The target is the catalytic chain of a eukaryotic ferredoxin-thioredoxin reductase. Its binding site combines a largely hydrophobic helical face with neighboring loops that carry aromatic and charged side chains.

Target sequence: MDLKNTKKVAQKNKLEKGTRIKEMHNFAELYAKKTNTFFCLDPSITSVIISGLADYKERYELPLCPCRNFRSERVEIELNFWICPCVAMRERKECHCKLFVRPEDPDASQTQKIPLSTVYHNLIYNLYT

The starting design is a helical minibinder of 71 residues: SEEEELIEAAVRLLIRAGIFKTEAQVRRFFAEGRYSERFVRLIREWGEQEREYDRRYDREREEYRRRRLGQ

Computed backbone of the complex, before any changes:
């Protein structure tokens, strides 16, 4: 039995999950700026969606839309319709998760930035505020 | 019921986001009532879009697939 390798794999998996969150956080800020869209007034939504994108990227190497319940993730990866930024967002600035919010939308904040520490905090504590 | 639909939508999103690991944890969270009205509304909207997915997007998906594959 290889107990050292088991602990090493577990520590590596935690680091890779944190890396995926950082990747999706960076993507979200850059894309909001590129498209002149804004994060949600409730930053817990932004945090949850970033985490969902990171989870899909961890599992499938591509960030499928976390607001969808796919019949087959493999089919959706091949079709590339729901890989974030999805076709609706790319073509019409329609993000149904409200990660990217058009400025005229009453759910839009005035910011295209969210501190990474806020993302982590909201993933642990935001459901109690 | 509307409450069960909210919980089902929240289970998919909140477990995927790593905030909760099980449906029981999600149900306890909603039973405790510690969430904003905007959060709840947006979760419900997400669940509603999920139920309408095929109707709203099948034609657009097929058109996109044909254009993207180029033939």
């Amino acid at each position: 039995m290889d107990l050292k390798n088991t602990k090493k794999v577990a520590q590596k998996n935690k680091l890779e999950k944190g890396t995926r969150i950082k990747e999706m956080h960076n993507f979200a800020e850059l894309y909001a700026k590129k498209t002149n869209t804004f994060f949600c007034l409730d930053p817990s939504i932004t945090s949850v969606i970033i985490s969902g994108l990171a989870d899909y990227k961890e599992r499938y190497e591509l960030p499928l839309c976390p607001c969808r319940n796919f019949r087959s993730e493999r089919v959706e990866i091949e079709l590339n319709f729901w890989i974030c930024p999805c076709v609706a967002m790319r073509e019409r600035k329609e993000c149904h998760c409200k990660l990217f919010v058009r400025p005229e939308d009453p759910d839009a904040s005035q910011t295209q930035k969210i501190p990474l520490s806020t993302v982590y905090h909201n993933l642990i504590y935001n459901l109690y505020t | 019921s509307e409450e069960e639909e909210l919980i089902e939508a929240a289970v998919r999103l909140l477990i995927r986001a790593g905030i909760f690991k099980t449906e029981a944890q999600v149900r306890r969270f909603f039973a405790e009532g510690r969430y904003s009205e905007r959060f709840v509304r947006l979760i419900r909207e997400w669940g509603e879009q999920e139920r309408e997915y095929d109707r709203r997007y099948d034609r657009e998906r097929e058109e996109y697939r044909r254009r993207r594959l180029g033939q």

All structures and binding effects described here are computed rather than measured.

The first candidate is W46→I, in the binder's third helix, where tryptophan rests against target C67. With this substitution, the complex is predicted to form more readily. Isoleucine keeps the same contact, so a smaller hydrophobic side chain may simply fit better, although the contacts do not show why. W46→I is carried forward.

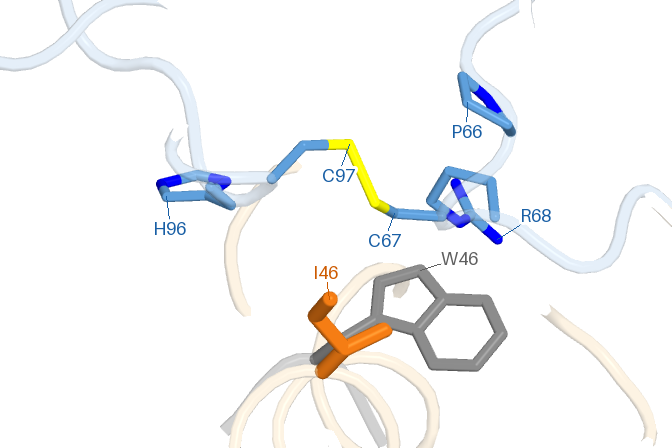
W46→I beside target P66, C67, R68, H96 and C97, with the old side chain gray, the new one orange and target residues blue. Each close-up shows one of several predicted models, with close polar atoms joined by dashes; the text counts only contacts that most of the models share.

E3→R reverses a charge in the binder's first helix, at a position with no lasting target contact. The modeled complex suggests that it loosens binding relative to the best design so far. Arginine finds no partner either, while binder L13 gains contact with target C67. Neither observation explains the loss, and E3 stays.

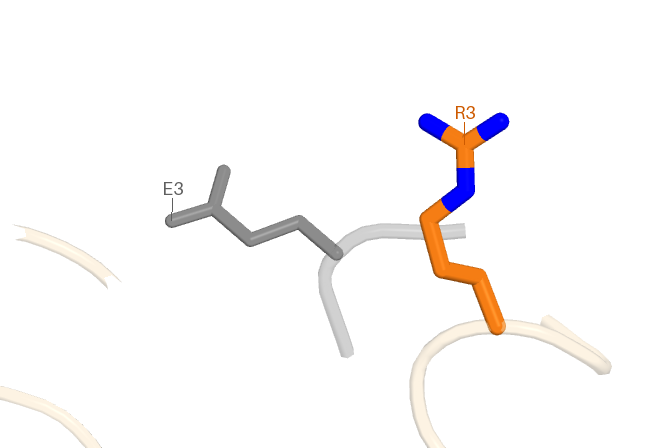
E3→R, with the old binder superimposed on the new pose and no target residue near enough to draw.

R67→D changes an arginine late in the third helix that only grazes target E91. Computed binding is essentially unaltered. Aspartate has no lasting contact; binder Y64 gains a hydrogen bond to target R90, and binder Y57 loses touch with target A88. Binder position 67 seems to contribute little, and the substitution is not kept.

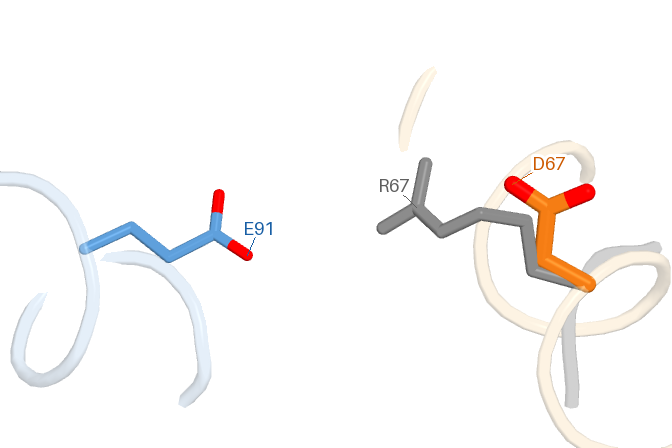
R67→D near target E91.

L14→R replaces a first-helix leucine that lies against target V48. Compared with the best design so far, this candidate is expected to bind more weakly. Arginine forms a salt bridge with target D42 and the binder shifts, its L13 leaving target V48, I49 and P66 for C40, I45 and K98. The new charge pair apparently cannot make up for the disrupted hydrophobic packing, and leucine stays.

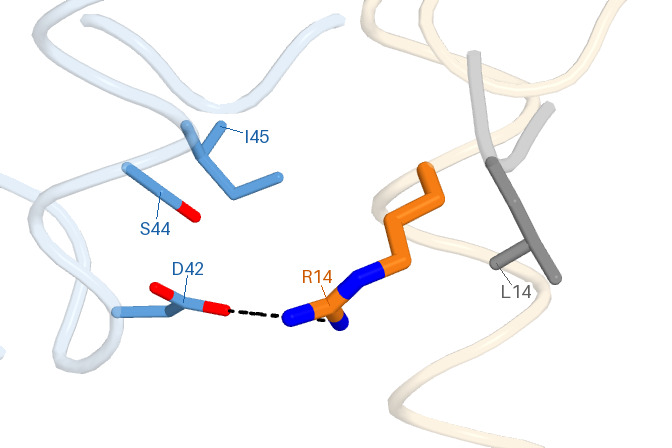
L14→R near target D42, S44 and I45, with the old binder superimposed on the new pose.

I19→N alters a binder loop residue that sits against target V48 and L123. The prediction is a worse binder. Asparagine only brushes target V48, N122 and L123, and binder R68 loses its hydrogen bond to the backbone of target E78. A polar amide probably suits this nonpolar patch poorly, and it is dropped.

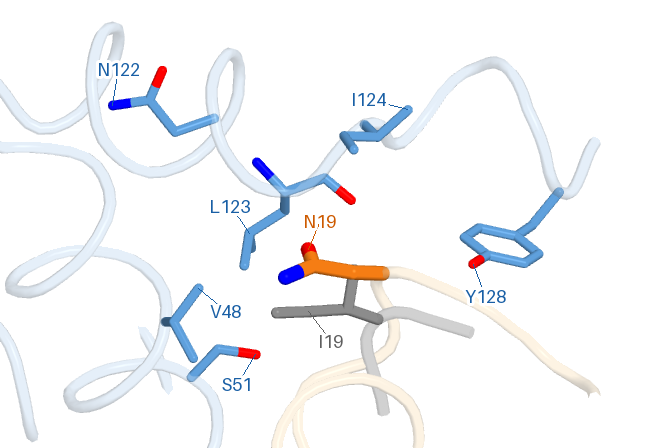
I19→N among target V48, S51, N122 and L123.

E50→Q neutralizes a third-helix glutamate that contacts target R68 and N69, with a salt bridge to the former and a hydrogen bond to the latter's backbone. If the binder takes this substitution, the complex is predicted to form less readily. Glutamine makes neither bond and only skims both residues, suggesting that the negative charge secures this contact. Glutamate is retained.

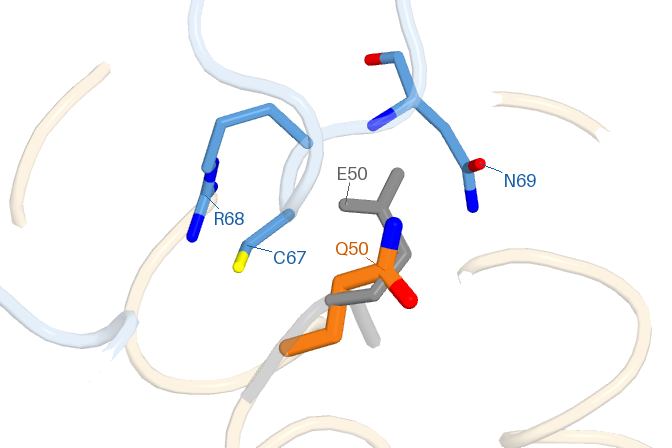
E50→Q beside target C67, R68 and N69.

F39→L removes an aromatic ring, early in the third helix, that presses on target S44 and I45. The model suggests that this greatly loosens binding. Leucine makes no lasting contact, binder L13 loses target I49 and P66, and binder L42 loses target K98. The ring, which is kept, may help seat its neighbors as well as fill its own space.

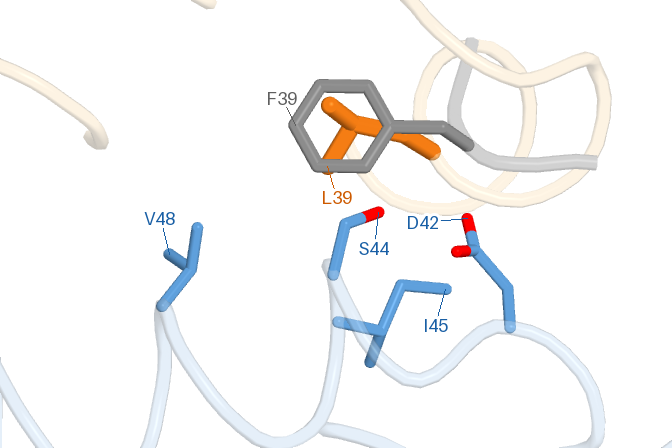
F39→L facing target D42, S44, I45 and V48.

I19→V shortens the loop isoleucine that touches target V48 and L123. Binding is computed to be about the same. Valine lightly contacts target V48, L123 and N126, and binder L13 picks up target C67. Set beside the asparagine result, this suggests that nonpolar character matters more here than exact size. Isoleucine remains in place.

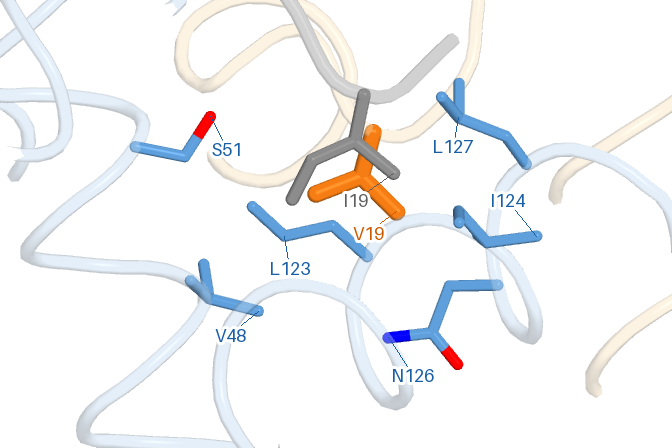
I19→V among target V48, L123, N126 and L127.

Y53→R replaces a third-helix tyrosine lying against target R68 and H96. Relative to the best design so far, the candidate is predicted to bind far more weakly and is set aside. It cannot be placed reliably on the target, so its contacts are unknown. Losing the ring and bringing a positive charge near target R68 are plausible causes.

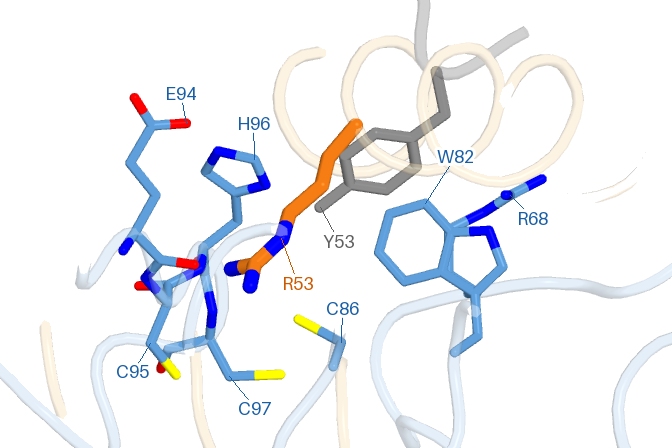
Y53→R overlaid on the earlier design's pose, near target R68, W82, E94 and H96.

Y35→Q changes a binder loop tyrosine that has no persistent target contact. A better binder is predicted. Glutamine makes no persistent contact either, but binder I19 and F20 both gain contact with target N126, while binder D54 loses a salt bridge to target R68. The benefit is presumably indirect, perhaps from a change in how the loops settle. Y35→Q joins W46→I in the best design so far.

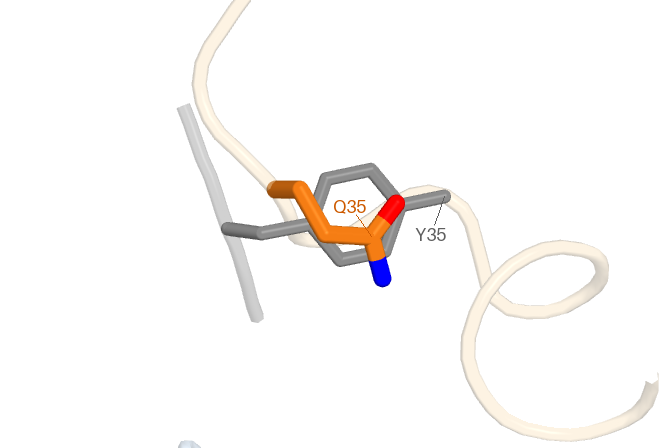
Y35→Q, with no target residue near enough to draw.

Y57→R replaces a third-helix tyrosine that nestles against target F81, W82 and H96 and hydrogen-bonds to that histidine. With this change, the complex is expected to form less readily. Arginine keeps target W82 and pairs with E94, but lies near the positive R92; binder E60 also loses contact with target F81. The salt bridge seems a poor trade for aromatic packing, and tyrosine stays.

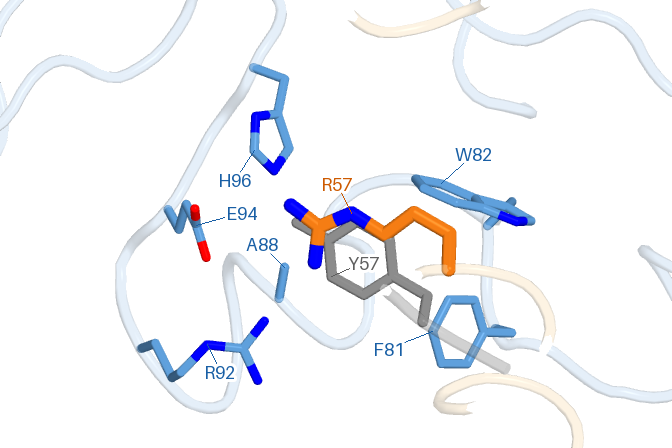
Y57→R among target F81, W82, R92, E94 and H96.

F39→M puts a flexible side chain in place of the ring, which now touches target S44, I45 and L127. The modeled complex indicates much looser binding. Methionine reaches target S44 and I45 but not L127. Binder L14 and L42 lose target V48 and D107, respectively, and binder R16 loses its hydrogen bond to the backbone of target R68. Hydrophobicity alone appears insufficient here, and methionine is not adopted.

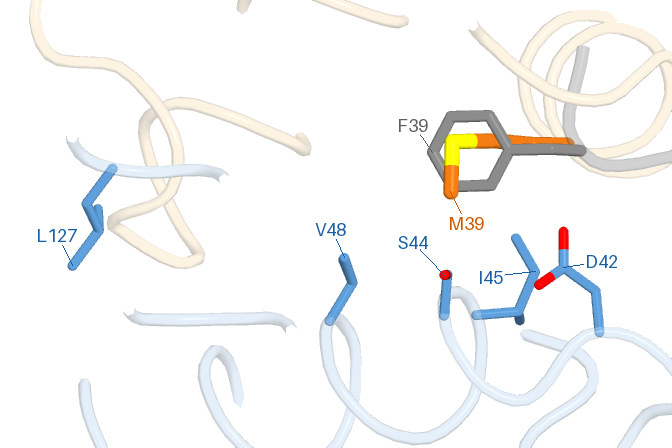
F39→M facing target S44, I45, V48 and L127.

S36→A removes the hydroxyl of a binder loop serine that hydrogen-bonds to target D42. Computed binding is far weaker, and no dependable arrangement of the complex emerges. So large an effect from so small a change suggests that the hydrogen bond anchors the loop, though serine might also support the binder's local shape. Serine is retained.

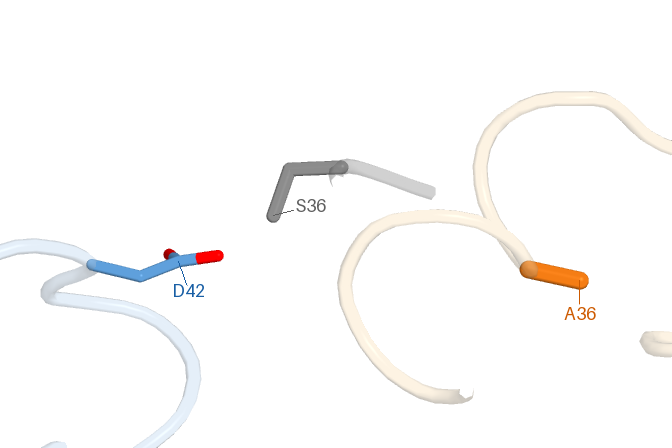
S36→A overlaid on the earlier design's pose, beside target D42.

F39→W enlarges the aromatic side chain that meets target S44, I45 and L127. Against the best design so far, this candidate is predicted to bind much more weakly. Tryptophan touches target D42 and I45 and hydrogen-bonds to S44, but misses L127. Packing is also lost between binder L42 and target D107, and between binder E50 and target R68. The larger ring probably unsettles its surroundings, and it is discarded.

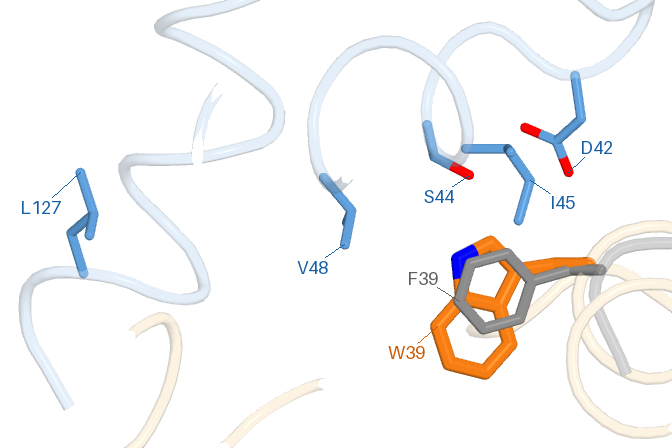
F39→W facing target D42, S44, I45 and L127.

F39→E puts a carboxylate where phenylalanine contacts target S44, I45 and L127. The prediction is a far worse binder, with no trustworthy placement on the target. Burying a negative charge against a nonpolar surface, close to target D42, is likely to be costly. Phenylalanine stays.

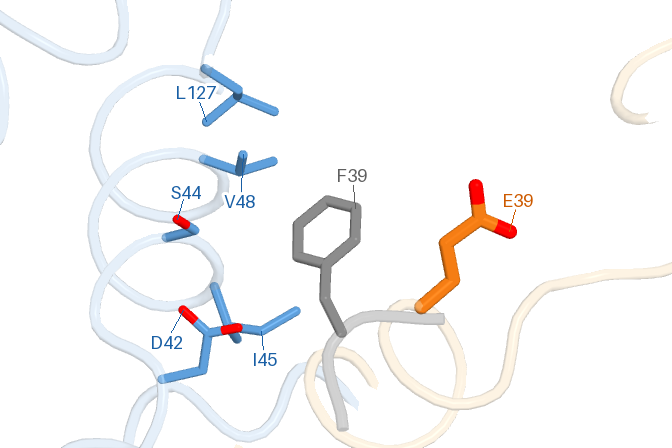
F39→E overlaid on the earlier design's pose, near target D42, S44, I45 and L127.

E32→F replaces a second-helix glutamate that leans on target Y128 and hydrogen-bonds to it. If the binder carries this substitution, the complex is predicted to form less readily. Phenylalanine makes no lasting contact, although binder D54 regains its salt bridge with target R68. Losing the interaction with target Y128 probably outweighs that gain, and glutamate is kept.

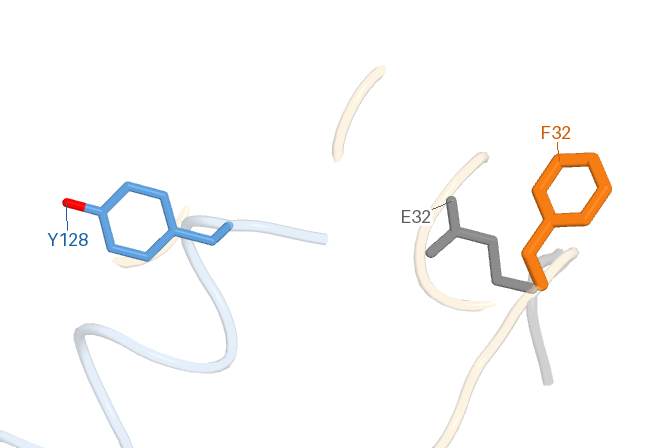
E32→F beside target Y128.

The best design overall is W46→I + Y35→Q. It is predicted to bind far better than the starting design, and its interface is modeled with confidence.

Final sequence: SEEEELIEAAVRLLIRAGIFKTEAQVRRFFAEGRQSERFVRLIREIGEQEREYDRRYDREREEYRRRRLGQ

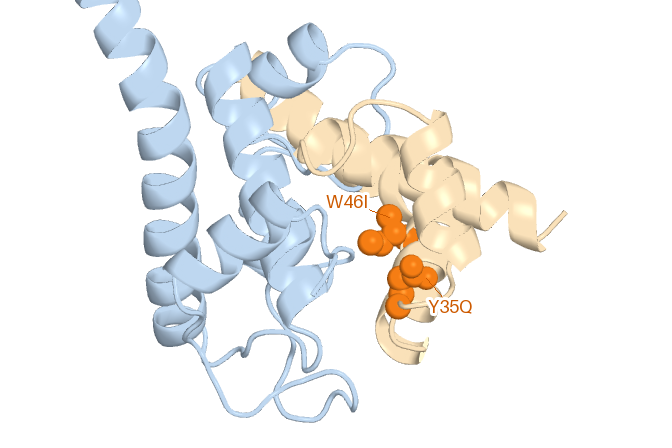
The whole final complex, with the target pale blue, the binder pale orange and the side chains from W46→I + Y35→Q as orange spheres.

For this target, the predictions favor a binder that covers the hydrophobic helical face with closely fitted side chains. Binder position 39 calls for phenylalanine against target S44, I45 and L127, since smaller, more flexible, larger and charged replacements all fare far worse. Binder position 14 favors leucine over arginine against target V48, and position 19 accepts isoleucine or valine but does worse with asparagine. Along the target's loops, the predictions favor binder Y53 near target R68 and binder Y57 against target F81, W82 and H96.

The favored polar contacts pair binder S36 with target D42, binder E50 with target R68 and N69, and binder E32 with target Y128. Predicted gains come from replacing two bulky binder aromatics, with isoleucine at position 46 against target C67 and glutamine at position 35 outside the direct contacts. The changes to avoid are altering binder F39, removing those polar contacts, and trading well-packed nonpolar or aromatic side chains for arginine, even where it makes a new salt bridge.